# Substitutions in a minibinder against a desulfoferrodoxin domain protein

The target is the desulfoferrodoxin ferrous iron-binding domain-containing protein from the Terrabacteria group.

Target sequence: MYFYKVDSNILFSKNKLNGMMEIVPNTVEASKEKHIPVVNINENTVEVTIGSVIHPMEGKHYIEFIVLETNKGVYQQFLMPNDEPKAHFEIQNENVIGVYEYCNIHGLWAKKF

Starting binder sequence: MFNGFRLHFKSGEKVLVVFSREIEVERAKEILEAIPGVDRVTPVAPEPAGPDIFIFRFPDENQ

Predicted starting complex, target first:
């Protein structure tokens, strides 16, 4: 999946888009332990925590979203300050491709499968 | 307001794009129609997939 920065928004697509500013996951210099998603996949569930050391969820420093990419679609969980940096996705007959998160300070991070 | 859109390329290709936050349709079209080869842009509504979780299905997994 490809991600692009557009104004104050993040745009994402399965297809590469030309003429936009791409954001590449896992490229910002910051703590990998707090940013790389920890992902537990069972037959029908995907449990996500950001990361092996829990990331802050503060007004000026928090995870904005968690995205699950499967072969069938894109699941999106929005997060706000004071939420837990976690997501629970229920899937059916889908292959997990990747999990992505966006930190408002430290950018885009991913766990790919 | 929407956060999902379908790009219709002049080639006939159709591509799903998703914004991390909802955006005015006119602003989204302004951004997306500037992409080389895009002919028109139509909004796409997500399906609910749980509490505060939404899914956008890919338009065609075999094409």
């Amino acid at each position: 999946m490809y991600f692009y920065k557009v104004d104050s928004n993040i745009l994402f697509s399965k297809n590469k888009l030309n003429g936009m500013m791409e954001i590449v996951p896992n490229t910002v210099e910051a703590s990998k332990e707090k940013h790389i998603p920890v992902v537990n996949i069972n037959e029908n569930t995907v449990e996500v925590t950001i990361g092996s050391v829990i990331h802050p969820m503060e007004g000026k420093h928090y995870i904005e979203f968690i995205v699950l990419e499967t072969n069938k679609g894109v699941y999106q969980q929005f997060l706000m300050p004071n939420d837990e940096p976690k997501a629970h996705f229920e899937i059916q007959n889908e292959n997990v491709i990747g999990v992505y998160e966006y930190c408002n300070i430290h950018g885009l991070w991913a766990k790919k499968f | 307001m929407f956060n999902g859109f379908r790009l219709h390329f002049k080639s006939g290709e159709k591509v799903l794009v998703v914004f991390s936050r909802e955006i005015e349709v006119e602003r989204a079209k302004e951004i997306l129609e500037a992409i080389p080869g895009v002919d028109r842009v139509t909004p796409v509504a997500p399906e609910p997939a749980g509490p505060d979780i939404f899914i956008f299905r890919f338009p065609d997994e075999n094409q």

Every structure and binding effect described here is a computational prediction, not a measurement.

Variant 1. Predicted binding with p.Ile23Asp + p.Phe56Met holds. Binder loop residue Ile23 only grazes target Asn9, and aspartate there has no lasting contact. In the binder's fourth strand, Met56 keeps the backbone hydrogen bond that Phe56 makes with target Val74. A bond between main chains needs no aromatic ring, which may explain the tolerance. Elsewhere, binder Arg21 trades its salt bridge with target Glu64 for packing against target Ser8 and Asn9. The starting design remains the running best.

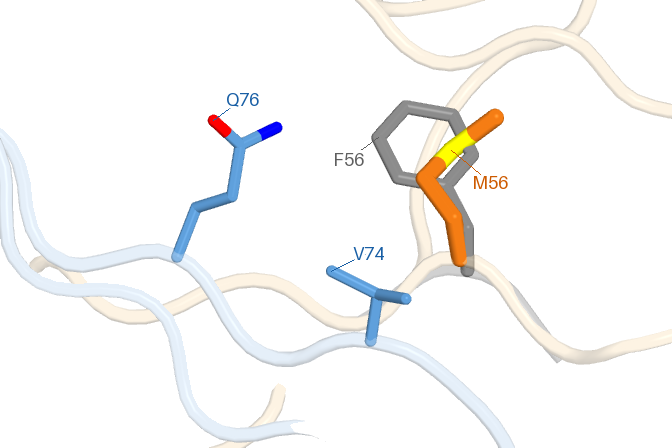
The p.Phe56Met site with target Val74 and Gln76, showing the old side chain in gray, the new one in orange and target residues in blue. Here and below, any dashes link polar atoms that lie close in one sampled model; the text follows the consensus of the predictions, so the two can differ.

Variant 2. With p.Asp60Val installed, the design is expected to be an equivalent binder. Position 60 lies in a loop near the binder's C-terminus, where neither aspartate nor valine keeps up a contact with the target. Exchanging a charge for a hydrophobic group probably matters little without a partner. The substitution is not kept.

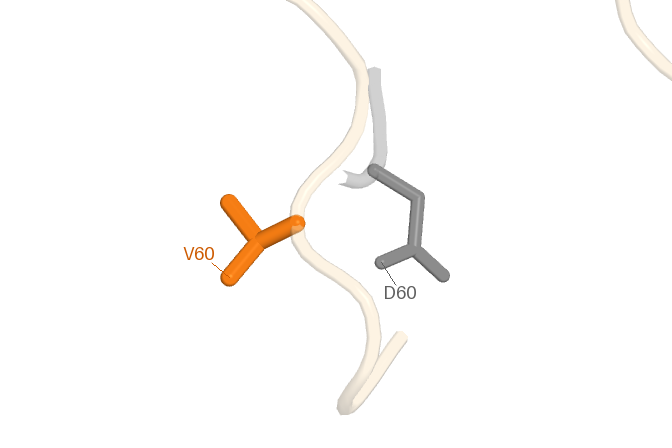
The p.Asp60Val site, with the old binder laid onto the new pose and no target residue near enough to draw.

Variant 3. Modelling p.Arg21Glu + p.Phe58Thr suggests far poorer binding to the target. In the running best, binder loop residue Arg21 forms a salt bridge with target Glu64, while Phe58, just past the fourth strand, lies against target Lys14 and the stretch from Asn71 to Val74. The variant cannot be placed reliably on the target, so its contacts are unknown. Repulsion between the new glutamate and target Glu64 is plausible, but the effects of the two substitutions cannot be separated. Both are dropped.

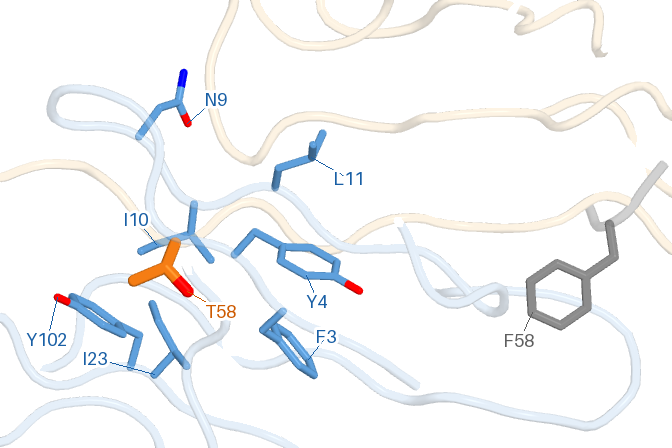
The p.Phe58Thr site, with the variant laid onto the earlier design's pose and target residues including Phe3, Tyr4, Asn9, Ile10 and Leu11 drawn.

Variant 4. Status of p.Val17Ile + p.Pro36Asn: predicted affinity retained from the running best. In the binder's second strand, isoleucine preserves valine's packing against target Leu11, and the longer side chain also reaches target Ser13. Binder loop residue Pro36 rests against target Asn18, whereas asparagine finds no stable partner. A small gain and a small loss may cancel, or neither may matter much. The running best is unchanged.

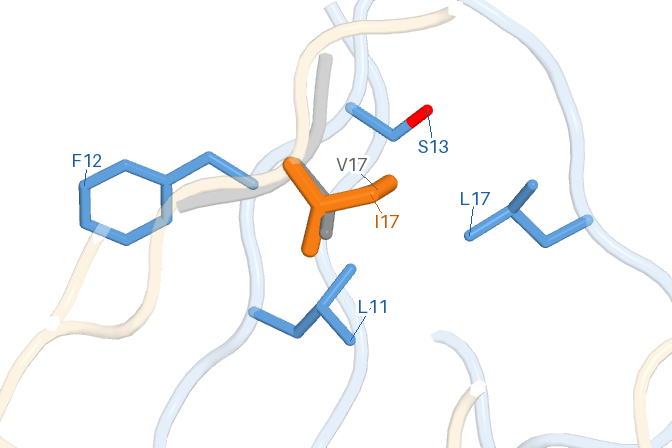
The p.Val17Ile site with target Leu11, Phe12, Ser13 and Leu17.

Variant 5. Computed binding with p.Phe19Met + p.Arg21Leu stays about level. Methionine in the binder's second strand covers target Asn9 and Leu11 as phenylalanine does, and its backbone adds a hydrogen bond to target Gln76. Binder Leu21 keeps the backbone bond to target Asn9 and packs against that residue, but cannot form the salt bridge with target Glu64. The bridge therefore appears dispensable, at least in this pairing. Neither substitution is carried forward.

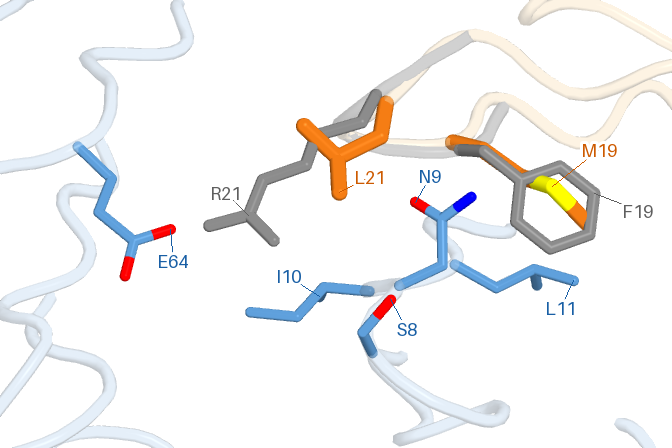
The p.Phe19Met + p.Arg21Leu sites with target Ser8, Asn9, Ile10, Leu11 and Glu64.

Variant 6. With p.Val18Leu in place, the design is predicted to bind about as well as before. This second-strand position keeps both its backbone pairing and its side-chain packing with target Phe12, and leucine extends to target Val74. The binder also gains contacts with target Phe78 while losing some with Tyr75. There seems to be room for a slightly larger hydrophobic residue, though no net reward for it, and Val18 stays.

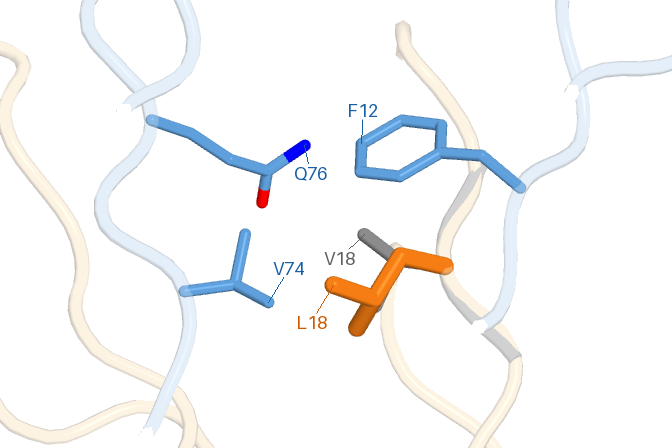
The p.Val18Leu site with target Phe12, Val74 and Gln76.

Variant 7. Modelling p.Ile53Asp suggests essentially unchanged binding. Ile53, in the binder's fourth strand, touches target Tyr75, Gln77 and Phe89. Aspartate loses Tyr75 and keeps the others. A carboxylate is usually costly in a buried hydrophobic site, so its acceptance hints that this position is partly exposed to water. The substitution is not adopted.

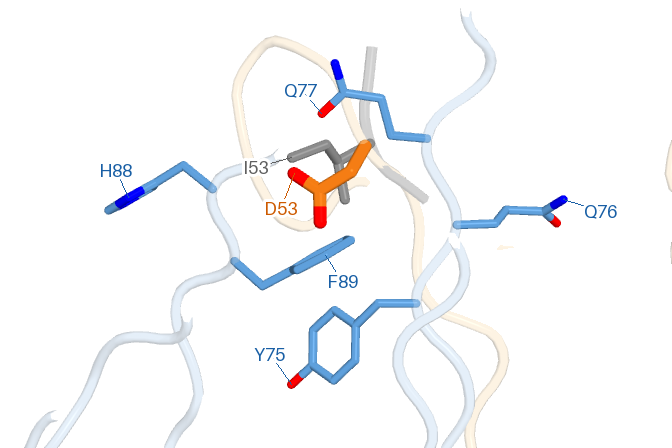
The p.Ile53Asp site with target Tyr75, Gln76, Gln77, His88 and Phe89.

Variant 8. Status of p.Ile53Pro: modelled affinity on a par with the running best. Like aspartate, proline stays against target Gln77 and Phe89 and gives up Tyr75. In the preceding binder loop, Ala49 gains a backbone pairing with target Glu90, and Pro51 meets target His88. Proline often disrupts strands, but position 53 makes no backbone hydrogen bond to the target, which may be why it is accepted. Ile53 stays.

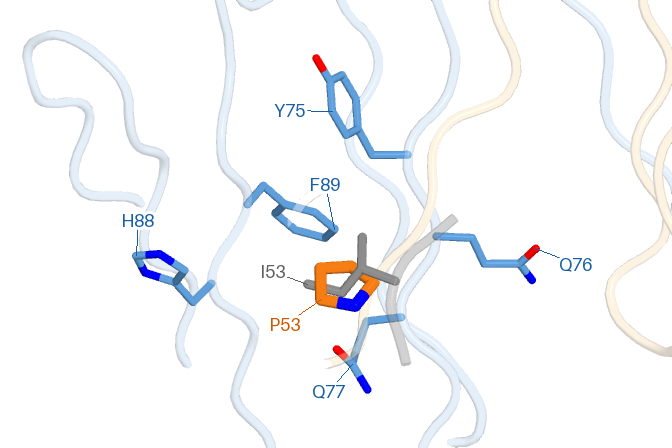
The p.Ile53Pro site with target Tyr75, Gln76, Gln77, His88 and Phe89.

Variant 9. Binding with p.Pro51His holds in the prediction. Proline and histidine alike only brush target Gln77 from this binder loop. The imidazole finds no hydrogen-bonding or stacking partner on the target, consistent with a position at the margin of the interface. The starting design is still the running best.

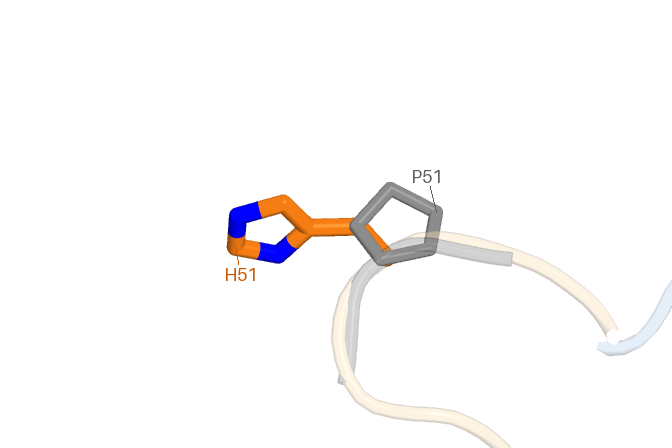
The p.Pro51His site, with no target residue close enough to show.

Variant 10. With p.Phe58Ser installed, the design is predicted to be a superior binder. Serine keeps the backbone pairing with target Lys72 but gives up the ring's packing against target Lys14 and Asn71 through Val74. Elsewhere, binder Val17 gains contact with target Leu17, and binder Ile53 loses target Tyr75. These contacts do not readily explain the gain, although they suggest that the phenyl ring is not needed. The running best now carries p.Phe58Ser.

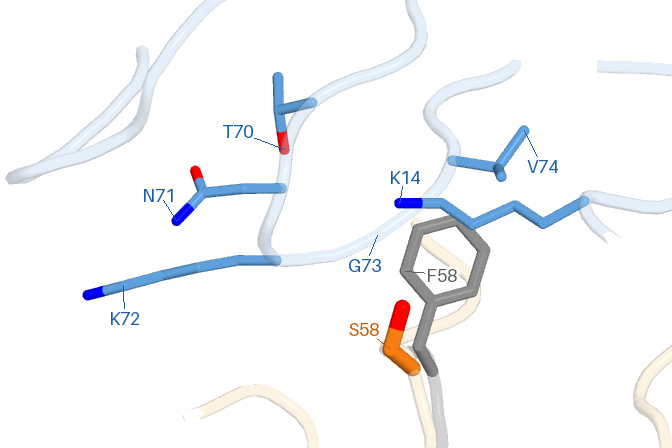
The p.Phe58Ser site with target Lys14 and Thr70 through Val74.

Variant 11. Modelling p.Leu32Trp points to much poorer binding. Leu32, in the binder's first helix, sits against target Leu11. Tryptophan keeps that contact and adds target Leu17 and Met20, so it touches more of the target yet fares far worse. One inference is that the indole is too bulky for the space between the helix and this hydrophobic patch, though the contacts alone do not show strain. Leu32 is retained.

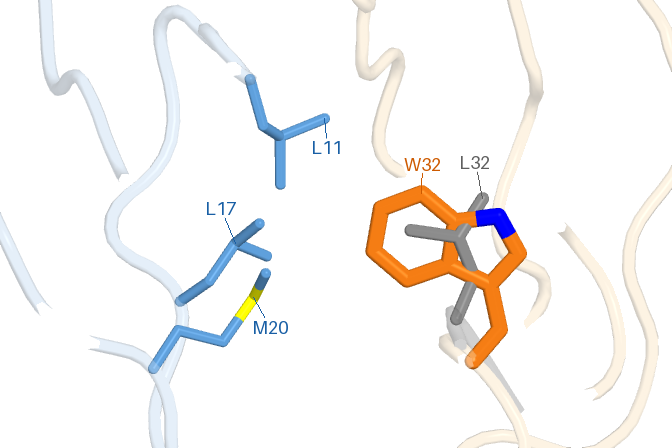
The p.Leu32Trp site with target Leu11, Leu17 and Met20.

Variant 12. Status of p.Val15Ser: predicted affinity diminished versus the running best. Val15, in the binder's second strand, leans on target Asn15, and serine keeps that contact while adding a hydrogen bond. However, binder Leu16 loses its backbone bond to target Ser13, and binder Val17 loses target Leu17. The Ser13 bond also disappears in variants 4 and 5 without a net penalty, so it is unlikely to be the whole cause. Valine favors strand geometry more than serine does and may steady this segment. It stays.

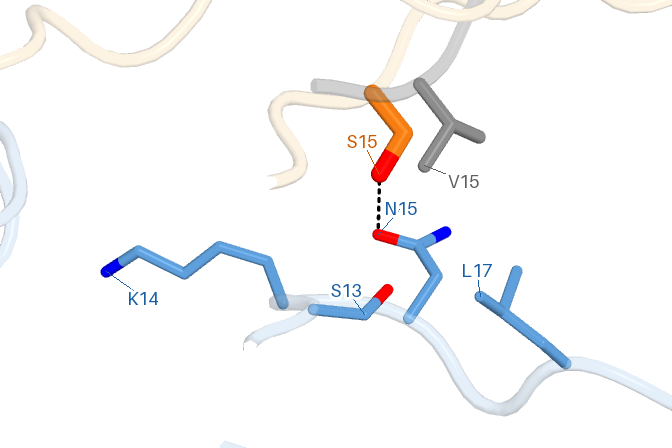
The p.Val15Ser site with target Ser13, Lys14, Asn15 and Leu17.

Variant 13. Predicted binding with p.Val18Glu + p.Asp52Ser worsens. Binder Glu18 still pairs with the backbone of target Phe12 but loses the packing that both valine and leucine provide. In the loop before the binder's fourth strand, Asp52 makes a backbone hydrogen bond to target Gln77, whereas Ser52 merely skims target Gln76. Binder Asn3 also loses its bond to Gln76. A charge beside the Phe12 ring is a plausible liability, but neither substitution is tested alone. Both are discarded.

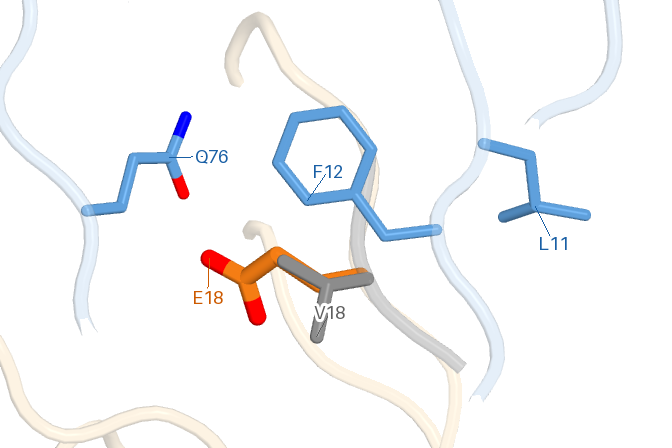
The p.Val18Glu site with target Leu11, Phe12 and Gln76.

Variant 14. With p.Phe19Trp + p.Phe56Leu installed, the design is expected to be a greatly inferior binder. Binder Leu56 preserves the backbone pairing with target Val74, as methionine does in variant 1. Binder Trp19 keeps target Asn9 and Leu11 and reaches Val6, but the neighboring binder residues lose hydrogen bonds: Ser20 to target Asn9, and Arg21 to the backbone of target Ser8. The larger ring may displace this loop, although a contribution from Leu56 cannot be excluded. Neither substitution is kept.

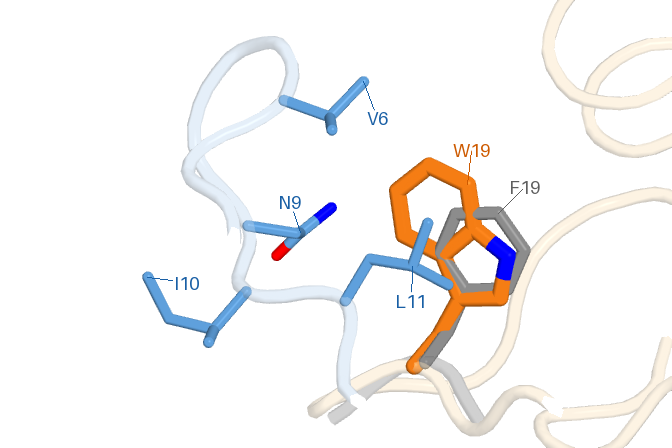
The p.Phe19Trp site with target Val6, Asn9, Ile10 and Leu11.

Variant 15. Modelling p.Phe54Arg + p.Ser58Tyr suggests better binding to the target. In the binder's fourth strand, Arg54 keeps the backbone pairing with target Gln76 and adds packing against target Phe78, an aromatic surface that can suit arginine's long chain and flat charged group. Binder Tyr58 keeps the pairing with target Lys72, recovers the packing seen with Phe58, and hydrogen-bonds to target Glu69, presumably through the hydroxyl that phenylalanine lacks. New hydrogen bonds also link binder Phe19, Asp52 and Arg57 to target Gln76, Phe78 and Tyr75, respectively. Either substitution or both may supply the gain, and both enter the running best.

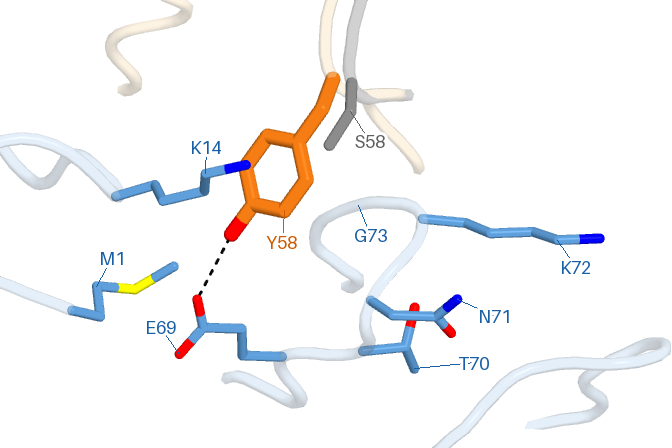
The p.Ser58Tyr site with target Met1, Lys14 and Glu69 through Gly73.

Variant 16. Status of p.Ser20Tyr + p.Arg54Tyr: computed affinity diminished versus the running best. Binder loop residue Ser20 uses its short hydroxyl side chain to bond with target Asn9 and the backbone of Ile10. Tyrosine keeps the main-chain bonds but loses these, reaching instead across target Phe12, Phe65 and Phe78 and bonding to Glu64. Binder Tyr54 stays paired with target Gln76 but lacks arginine's contact with Phe78, and binder Leu32 parts from target Leu11. Losing serine's close polar fit, arginine's packing or both could account for the decline. The pair is not adopted.

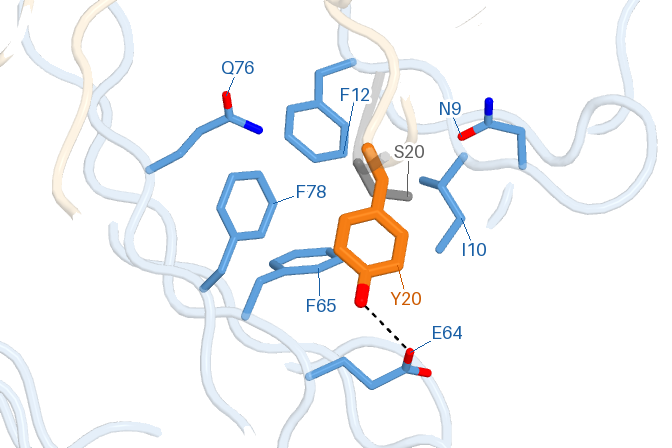
The p.Ser20Tyr site with target Asn9, Ile10, Phe12, Glu64, Phe65, Gln76 and Phe78.

The overall best is variant 15, which differs from the start by p.Phe54Arg + p.Phe58Tyr. It is predicted to bind far better than the starting design, and its interface is modelled with confidence.

Final binder sequence: MFNGFRLHFKSGEKVLVVFSREIEVERAKEILEAIPGVDRVTPVAPEPAGPDIRIFRYPDENQ

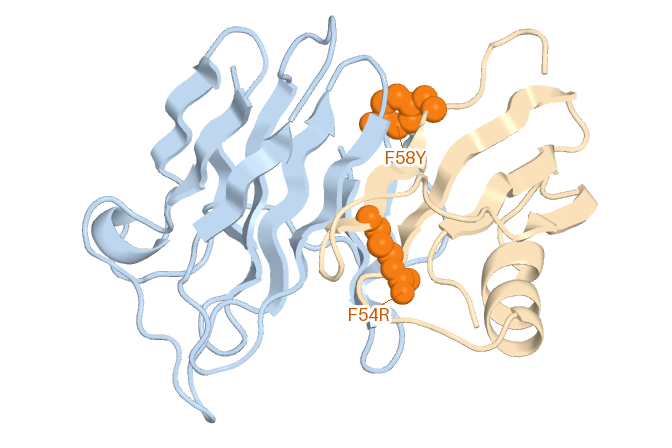
The whole final complex, with the target in pale blue, the binder in pale orange and the side chains of p.Phe54Arg + p.Phe58Tyr as orange spheres.

The predictions favor a binder that pairs its backbone with two stretches of the target: binder residues 16 to 21 along target Asn9 to Ser13, and binder residues 52 to 58 along target Lys72 to Phe78. In and beside the first stretch, they favor valine over serine at binder position 15, moderately sized hydrophobic side chains at 17, 18 and 19, and probably a small hydroxyl at 20, with leucine at 32 covering target Leu11. In the second, the best combination is Arg54 against target Phe78 with Tyr58 reaching target Glu69. A ring alone does not appear to help at 58, where serine outperforms phenylalanine.

Binder positions 51, 53 and 60 accept the single substitutions tried, and 23, 36 and 56 each tolerate a change as part of a pair. The predictions argue strongly against tryptophan at 32. On the weaker evidence of paired substitutions, they also disfavor tryptophan at 19, tyrosine at 20 and glutamate at 18 or 21. Around target Asn9 to Phe12, preserving the close fit appears to matter more than adding contacts with bulkier side chains.